Side chains at the interface of a minibinder and a DUF306 domain-containing protein

A tyrosine stands on one strand of the target, with its aromatic ring available to a binding partner. Around it the surface is mixed: nonpolar patches lie beside polar backbone, and several arginines bring positive charge. A binder here has to satisfy all of these neighbors at once. The target is a DUF306 domain-containing protein, and the binder is an 84-residue minibinder built from helices. Every structure and outcome below comes from a structure-prediction model; no assay has measured any of them.

Target sequence: MLRRSSSMRLVCAAALFASLGAGQALAQQKGSRAPQQGEVVVPKAQKVFPTDVQWTLASMNGKSFTSGERPSIMLDGQFRARGFGGCNNFSATAYPLQQQRFAVGPIASTKKACEKGVMDLEKAFLVAFRTAQVWDVKDGYLIIQSQHGELKFQRSI

Starting binder sequence: MDFFEVDDEELNSDDLKEFRKLFKKLIRVLKKLAKKEGKPERIDLQEWINAMRKDPKEEKRFFKKANKDDLEYIIKELEKKLKQ

Folding the sequences together gives this model.
């Protein structure tokens, strides 16, 4: 059974239950599609993903990158993400979805060998990117979050 | 441990058929855009298509992330670019 909250209805009528059912208090199931689906809709995009901008990784899981060759990405208007993972160049199809969700396809990358520490960081970065779930732009940063970590990018210069 | 949300929602055959139809349309639109804009290399698309063919779980995983409404939204946005 899903906890999808879109299959119930609710009408918040009267404030409190006059014990006689005049109140339109709804079943509090999450299935109410009333204020969201098909009625009053939010604008189709609340923020726009910044395409055609190169983003350099500033931190991963709160750990800053301050030196060395840092991972980077650019998403173009055809949803092709291209970038650098720390050792290898990579590409993937990536889609900014409704409600600032994010979906990334399989990574295609070059196959250079670098030092183990660099390769480990690249793997962690690419796993976090491949499993991305949501994105945001805040305070000049592009933030991409997943179950495997948070990627925080700053605009490249 | 599954780091991705496992499929808690059963996909019936009609949903999968519609998803696959939308996915084929999405791929077709992306290829047309690449050709129109002179960007011939979509290695990323090829990898995506290959992954979907090799692993049935990849298809379900993607459909959980980008449901039917998402695919329709993406396709609509891309089709606008084809007309520009």
């Amino acid at each position: 059974m899903l906890r999808r909250s879109s299959s119930m209805r609710l009408v918040c009528a009267a404030a409190l239950f006059a014990s006689l059912g005049a109140g339109q208090a709804l079943a509090q199931q999450k299935g109410s599609r009333a204020p969201q689906q098909g009625e009053v809709v939010v604008p189709k995009a609340q923020k726009v993903f910044p395409t055609d901008v190169q983003w350099t990784l500033a931190s991963m899981n709160g750990k800053s990158f301050t030196s060395g060759e840092r991972p980077s990405i650019m998403l173009d208007g055809q949803f092709r993400a291209r970038g650098f993972g720390g050792c290898n160049n990579f590409s993937a199809t990536a889609y900014p979805l409704q409600q600032q969700r994010f979906a990334v396809g399989p990574i295609a990358s070059t196959k250079k060998a670098c030092e183990k520490g660099v390769m480990d960081l690249e793997k962690a970065f690419l796993v976090a990117f491949r499993t991305a779930q949501v994105w945001d732009v805040k305070d000049g940063y592009l933030i991409i979050q997943s179950q495997h970590g948070e990627l925080k990018f700053q605009r490249s210069i | 441990m599954d780091f991705f949300e496992v499929d808690d929602e059963e996909l019936n055959s009609d949903d999968l058929k519609e998803f696959r139809k939308l996915f084929k349309k999405l791929i077709r639109v992306l290829k047309k855009l690449a050709k129109k804009e002179g960007k011939p290399e979509r290695i990323d698309l090829q990898e995506w298509i290959n992954a979907m063919r090799k692993d049935p779980k990849e298809e379900k995983r993607f459909f959980k992330k980008a449901n039917k409404d998402d695919l329709e939204y993406i396709i609509k946005e891309l089709e606008k670019k084809l007309k520009q």

The tyrosine is the target's Tyr95. In the starting model, the binder's Leu26 and Trp48 pack against it, and Trp48 also touches the target's Thr93 and Pro106. The target's arginines are Arg80, Arg101 and Arg130. Binder Asp70 forms a salt bridge with Arg101, and binder Glu58 forms one with Arg130. Near Arg80 sits binder Arg42, a like charge that nevertheless packs against it and whose side chain hydrogen-bonds to the backbone of target Gln78. At the far edge, binder Ile74 and Leu78 pack on target Phe79.

Each round makes one or more replacements in the working design, which is the best design so far. A replacement is carried forward only if its round comes out ahead.

1. The first round makes three replacements in the binder: Leu26→Val + Trp48→Met + Glu58→Met. The result scores far below the working design in silico, so the starting binder stays in place. Leu26, on helix 2, packs on the target's Tyr95, while Val26 has no steady contact. On helix 3, Trp48 covers Thr93, Tyr95 and Pro106, but Met48 keeps only Thr93. On helix 4, Glu58 gives up its salt bridge with Arg130, and Met58 packs on Pro106 instead. Binder Lys65 also loses its side-chain hydrogen bond to the backbone of Ala132. Less aromatic surface and one less charge pairing probably both hurt, but the round cannot divide the blame among the three.

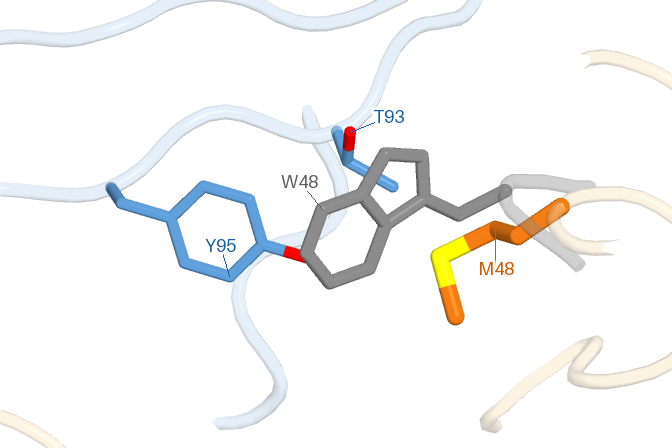
Trp48→Met, with the old side chain in gray, the new one in orange and the target's Thr93 and Tyr95 in blue; the old binder is laid onto the new pose. Only one of the repeated predictions is pictured each time, with dashes for its possible hydrogen bonds; the text goes by what most predictions agree on, which may be fewer bonds.

2. The next round combines Arg42→Ile + Lys65→Glu + Asp69→Lys. It underperforms the working design in silico, and none of the three is kept. Arg42 lies in the loop before helix 3. Ile42 still packs on the target's Arg80 but loses the side-chain hydrogen bond to the backbone of Gln78, as expected of a side chain with no polar group. At position 65, at the end of helix 4, the binder's own backbone still hydrogen-bonds to Arg101 and the side chain still packs on Ala103, but the bond to the backbone of Ala132 is gone. Asp69 only grazed Gln98, and Lys69 has no steady contact. The binder also shifts in the model, and Trp48 loses Thr93. The separate effects remain tangled.

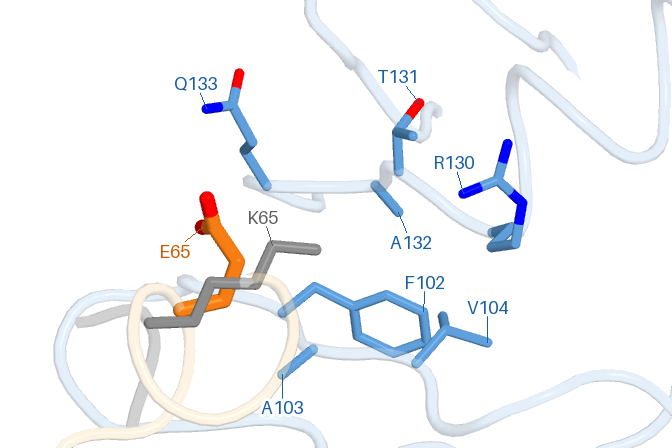
Lys65→Glu beside the target's Phe102, Ala103, Val104, Arg130, Thr131, Ala132 and Gln133.

3. Two neighbors on helix 2 change together: Leu33→Ile + Glu37→Met. The pair comes out behind in the prediction, and the working design is unchanged. Ile33 packs on the target's Gln78, which Leu33 had only brushed. Glu37 had hydrogen-bonded to that same Gln78; Met37 makes only marginal contact with it and with Arg80. The pose moves as well. Trp48 gains Arg80, Ser91 and Ala92 but loses Pro106, while Leu26 leaves Tyr95 and Ala66 leaves Leu97. Methionine is a poor substitute for glutamate as a hydrogen-bonding partner, which may contribute, but the shift and the paired edit prevent a firm assignment.

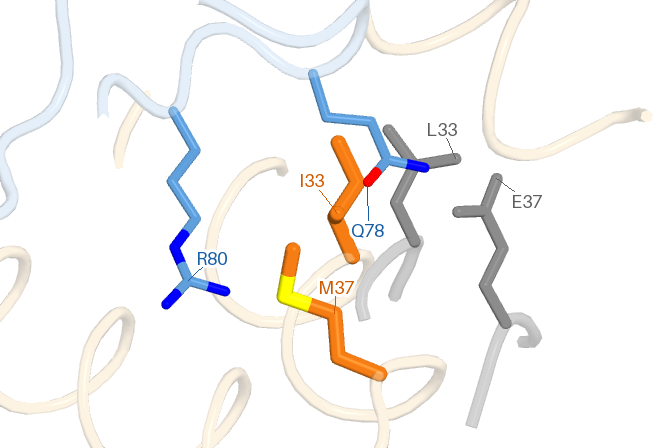
Leu33→Ile and Glu37→Met near the target's Gln78 and Arg80, with the old binder laid onto the new pose.

4. Here there is a single replacement in the loop, Arg42→Lys. It scores below the working design in silico, so Arg42 remains. The positive charge is kept, yet the contacts are rearranged. Lys42 forms a salt bridge with the target's Asp76 and packs on Gln78, and its backbone, rather than its side chain, now hydrogen-bonds to Gln78. The packing on Arg80 disappears. The pose shifts, and Trp48 picks up a hydrogen bond to Thr93. Since the new contacts look respectable on paper, the inference is modest: positive charge alone does not seem to be what makes arginine suit this spot.

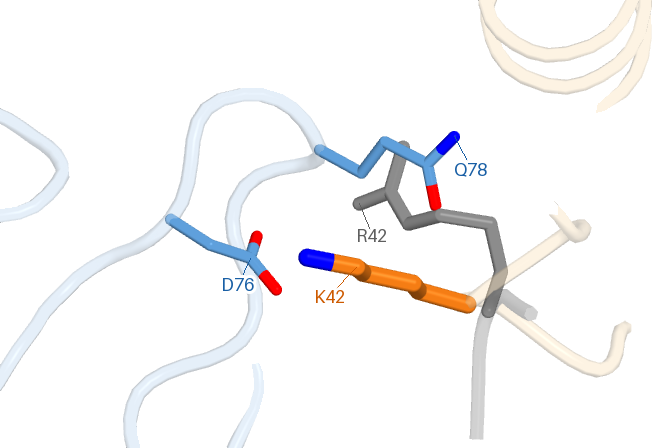
Arg42→Lys near the target's Asp76 and Gln78, with the old binder laid onto the new pose.

5. The replacement is Val6→Ala, on helix 1. This version outperforms the working design in silico and becomes the new working design, so Ala6 is carried forward. Neither Val6 nor Ala6 has a steady contact with the target. The one recorded gain is elsewhere: the side chain of binder Asp70 now hydrogen-bonds to the backbone of the target's Gln98. How a smaller side chain away from the interface would bring that about is not visible in the contacts, so the cause stays open.

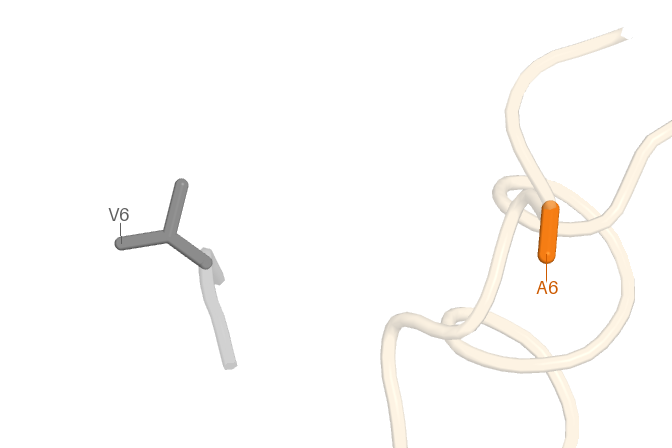
Val6→Ala on helix 1, with the old binder laid onto the new pose and no target residue close enough to be drawn.

6. Two acidic residues become their neutral amide counterparts: Glu41→Asn + Glu77→Gln. The pair comes out ahead in the prediction, and both join Ala6 in the working design. Position 41 is in the loop before helix 3 and position 77 is on helix 5; neither has a steady target contact before or after. Binder Asp44 exchanges its hydrogen bond with the target's Thr93 for packing against it, which is hardly a clear gain. The contacts do not explain the improvement, nor do they show which of the two replacements matters more.

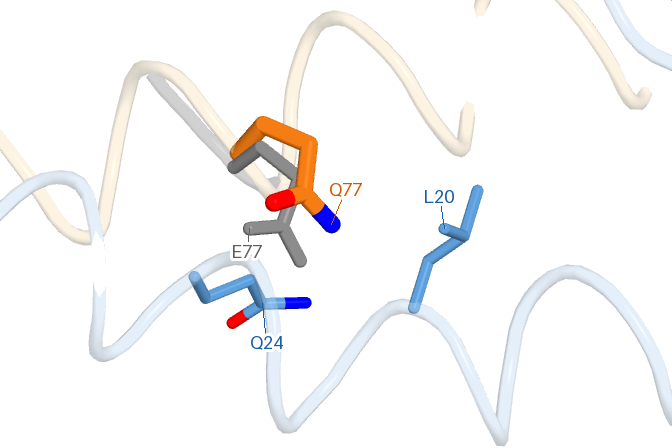
Glu77→Gln near the target's Leu20 and Gln24, with the old binder laid onto the new pose.

7. Asp44→Glu lengthens an acidic side chain on helix 3. The outcome is level with the working design in silico, so Asp44 stays. Both residues pack on the target's Arg80, Ser91, Ala92 and Thr93, and both form a salt bridge with Arg80. The only listed loss is the packing of binder Arg42 on Arg80. The likely reason for the tie is that the negative charge, with its main contacts, is preserved.

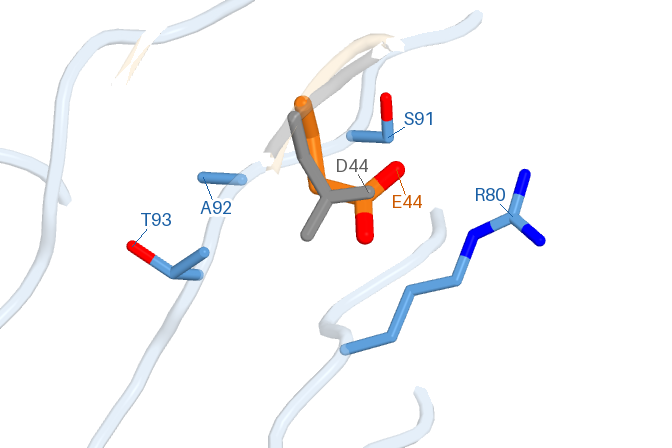
Asp44→Glu beside the target's Arg80, Ser91, Ala92 and Thr93, with the old binder laid onto the new pose.

8. Three positions change at once: Leu33→Gln + Lys68→Met + Leu78→Tyr. The combination underperforms the working design in silico by a large margin, and all three are dropped. Beforehand, Leu33 lightly touches the target's Gln78, Leu78 packs on Phe79, and Lys68 has no steady contact. Afterwards the model does not settle on a reliable placement for the binder, so no new contacts can be read. That leaves no basis for singling out one replacement.

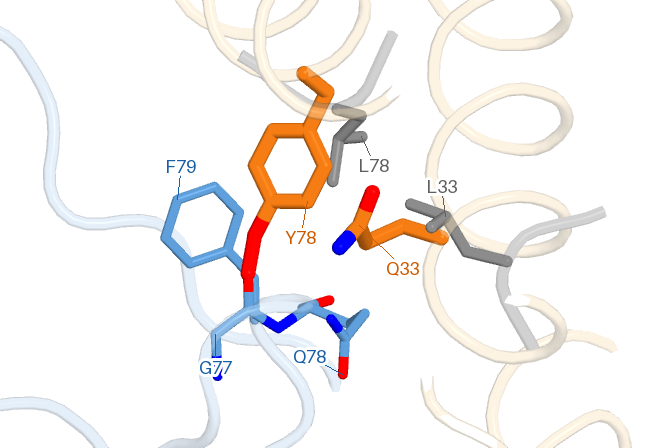
Leu33→Gln and Leu78→Tyr near the target's Gln77-side loop residues Gly77 and Gln78 and strand residue Phe79.

9. Position 42 changes again, this time as Arg42→Gln. It falls far behind the working design in the prediction, and arginine is retained. Gln42 barely reaches the target's Gln78, losing both the side-chain hydrogen bond to that residue's backbone and the packing on Arg80. The pose shifts and other contacts go too: Asp44 leaves Thr93, Lys65 loses the backbone of Ala132, and Asp70 loses the backbone of Gln98. A plausible reading is that glutamine, shorter and uncharged, cannot cover what arginine covers, even though it is polar.

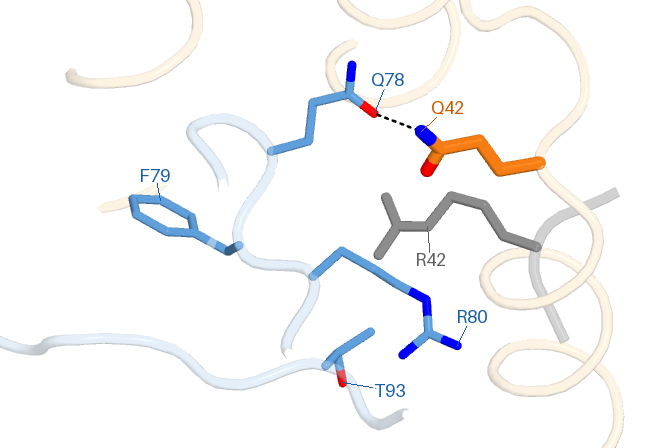
Arg42→Gln beside the target's Gln78, Phe79, Arg80 and Thr93.

10. This round brings together Lys39→Asp + Gln46→Lys + Lys65→Arg. The trio outperforms the working design in silico, and all three are carried forward. Lys39, in the loop, had no steady contact; Asp39 forms a salt bridge with the target's Arg80. Position 46 has no steady contact either way. Arg65 keeps the backbone hydrogen bond to Arg101, and its side chain bonds to the backbone of both Phe102 and Ala132 while packing on Phe102, Ala103 and Gln133. Glu37 now packs on Gln78, and Leu26 loses Tyr95. The opposite-charge pairing and arginine's wider reach are both reasonable explanations, though their shares cannot be separated.

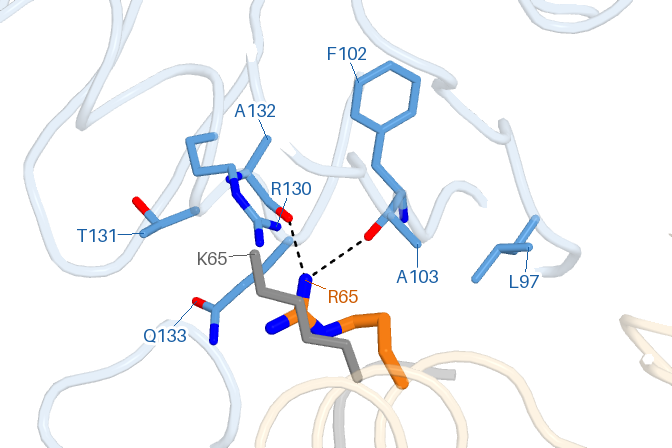
Lys65→Arg beside the target's Leu97, Phe102, Ala103, Arg130, Thr131, Ala132 and Gln133.

11. Asp15→Glu is a small change on helix 2. It makes essentially no difference in the prediction, and Asp15 stays. Neither side chain has a steady contact with the target, and both carry the same negative charge, so a near tie is unsurprising.

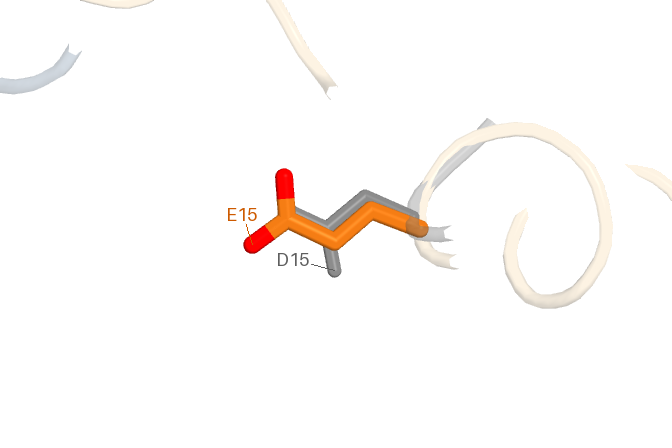
Asp15→Glu on helix 2, with the old binder laid onto the new pose and no target residue close enough to be drawn.

12. On helix 4, the replacement is Phe62→Asn. It scores far below the working design in silico, so the phenylalanine stays. Phe62 packs on the target's Tyr95 and Ala103; Asn62 does no more than graze Arg130. Arg65 also loses its side-chain hydrogen bonds to the backbone of Phe102 and Ala132 and its packing on Ala103. Glu37 regains a hydrogen bond to Gln78, which evidently does not compensate. The likely reason is that a small polar side chain cannot replace an aromatic ring against a largely nonpolar patch.

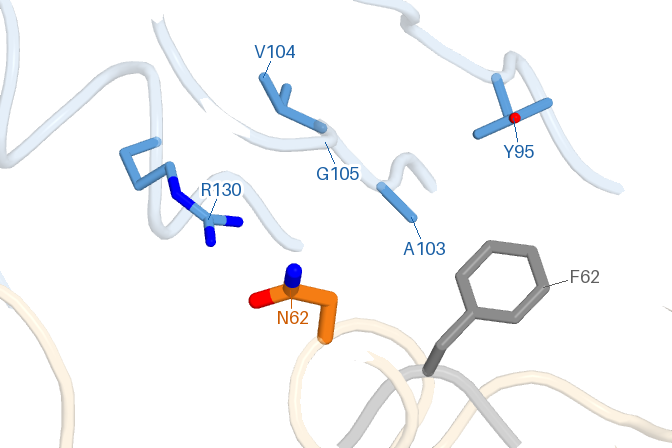
Phe62→Asn beside the target's Tyr95, Ala103, Val104, Gly105 and Arg130.

13. Glu58→Leu tests the acidic position on helix 4 by itself. It comes out behind the working design in the prediction, and Glu58 is kept. Glu58 forms a salt bridge with the target's Arg130, whereas Leu58 has only slight contact with it. The inference is that an uncharged side chain leaves this arginine without its partner.

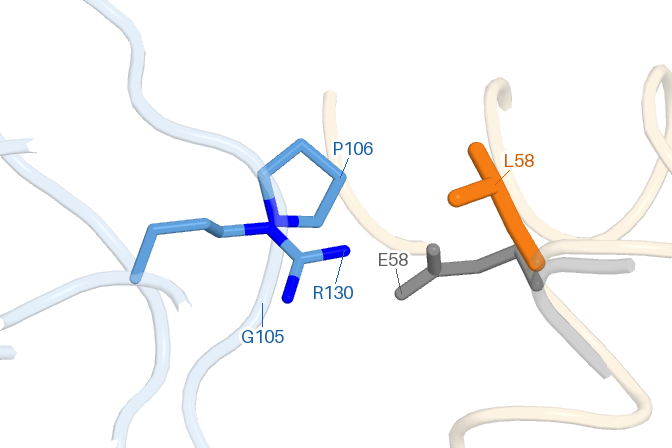
Glu58→Leu near the target's Gly105, Pro106 and Arg130.

14. Position 33 returns, alone, as Leu33→Pro. The variant underperforms the working design in silico by a wide margin, and leucine stays. Leu33 packs on the target's Gln78 in the working design. With Pro33, the model gives no dependable placement, so its contacts cannot be compared. Proline commonly disrupts helices, and position 33 lies in helix 2, so damage to the scaffold is a likelier explanation than the loss of one contact.

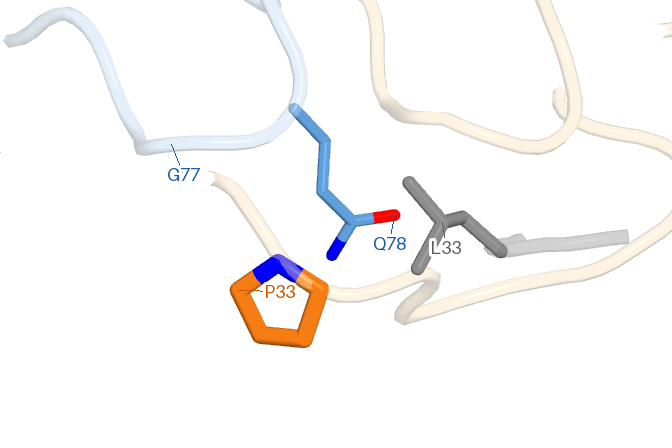
Leu33→Pro near the target's Gly77 and Gln78, with the variant laid onto the earlier design's pose.

15. The replacement is Arg65→Tyr, at the end of helix 4. It scores below the working design in silico, so Arg65 is retained. Tyr65 keeps the backbone hydrogen bond to the target's Arg101 and packs on Ala103 and Gln133. It loses the side-chain hydrogen bonds to the backbone of Phe102 and Ala132, along with the packing on Phe102. Tyrosine's aromatic surface apparently does not make up for arginine's charged, multiply bonded contact.

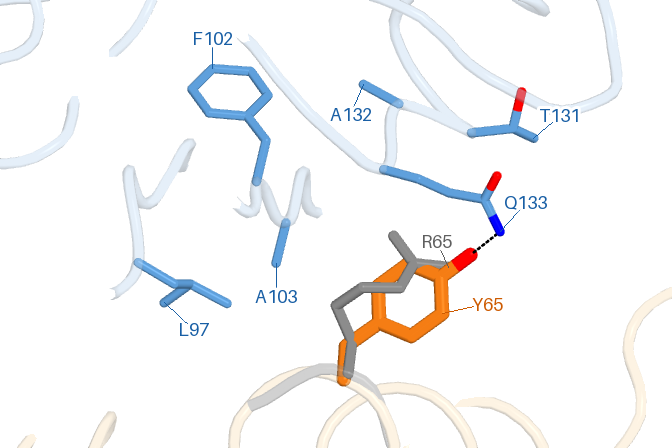
Arg65→Tyr beside the target's Leu97, Phe102, Ala103, Thr131, Ala132 and Gln133.

The overall best is therefore the design that emerged from round 10. It differs from the start by Val6→Ala, Lys39→Asp, Glu41→Asn, Gln46→Lys, Lys65→Arg and Glu77→Gln, and it scores far above the start in silico, with a confidently predicted interface.

Final binder sequence: MDFFEADDEELNSDDLKEFRKLFKKLIRVLKKLAKKEGDPNRIDLKEWINAMRKDPKEEKRFFKRANKDDLEYIIKQLEKKLKQ

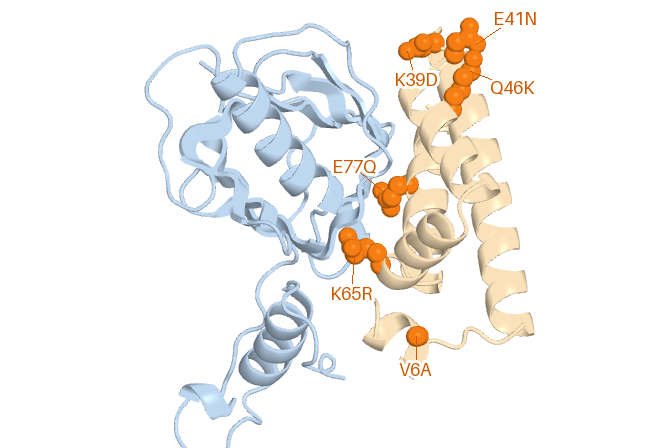
The whole final complex, with the target in pale blue, the binder in pale orange and the side chains that differ from the start as orange spheres.

What this target wants from a binder, as far as the predictions favor anything, is an aromatic center framed by well-placed charge. Phe62 has the clearest support for the center: it packs on the target's Tyr95 and Ala103, and a small polar residue there is strongly disfavored. Trp48 spans Thr93, Tyr95 and Pro106 and looks worth keeping, but its only replacement came with two others.

Around that center, the predictions favor arginine at 42, where lysine and glutamine each fell behind alone and isoleucine did so in company. They favor arginine over tyrosine at 65, where its side chain can bond to exposed target backbone; its advantage over lysine was seen only in a combined round. Glutamate at 58 suits the target's Arg130, and leucine there is disfavored. An acidic residue at 44 suits Arg80, with aspartate and glutamate about equal. Aspartate at 39 may add a second partner for Arg80, though it was never tested alone.

Helix 2 should stay free of proline at 33. Asp70, which pairs with Arg101, and Ile74, which packs on Phe79 and Tyr95, were never varied, so their value is inferred from contacts alone. Finally, the gains at positions 6, 41 and 77 are a caution: replacements without target contacts can move the prediction too, for reasons the interface does not reveal.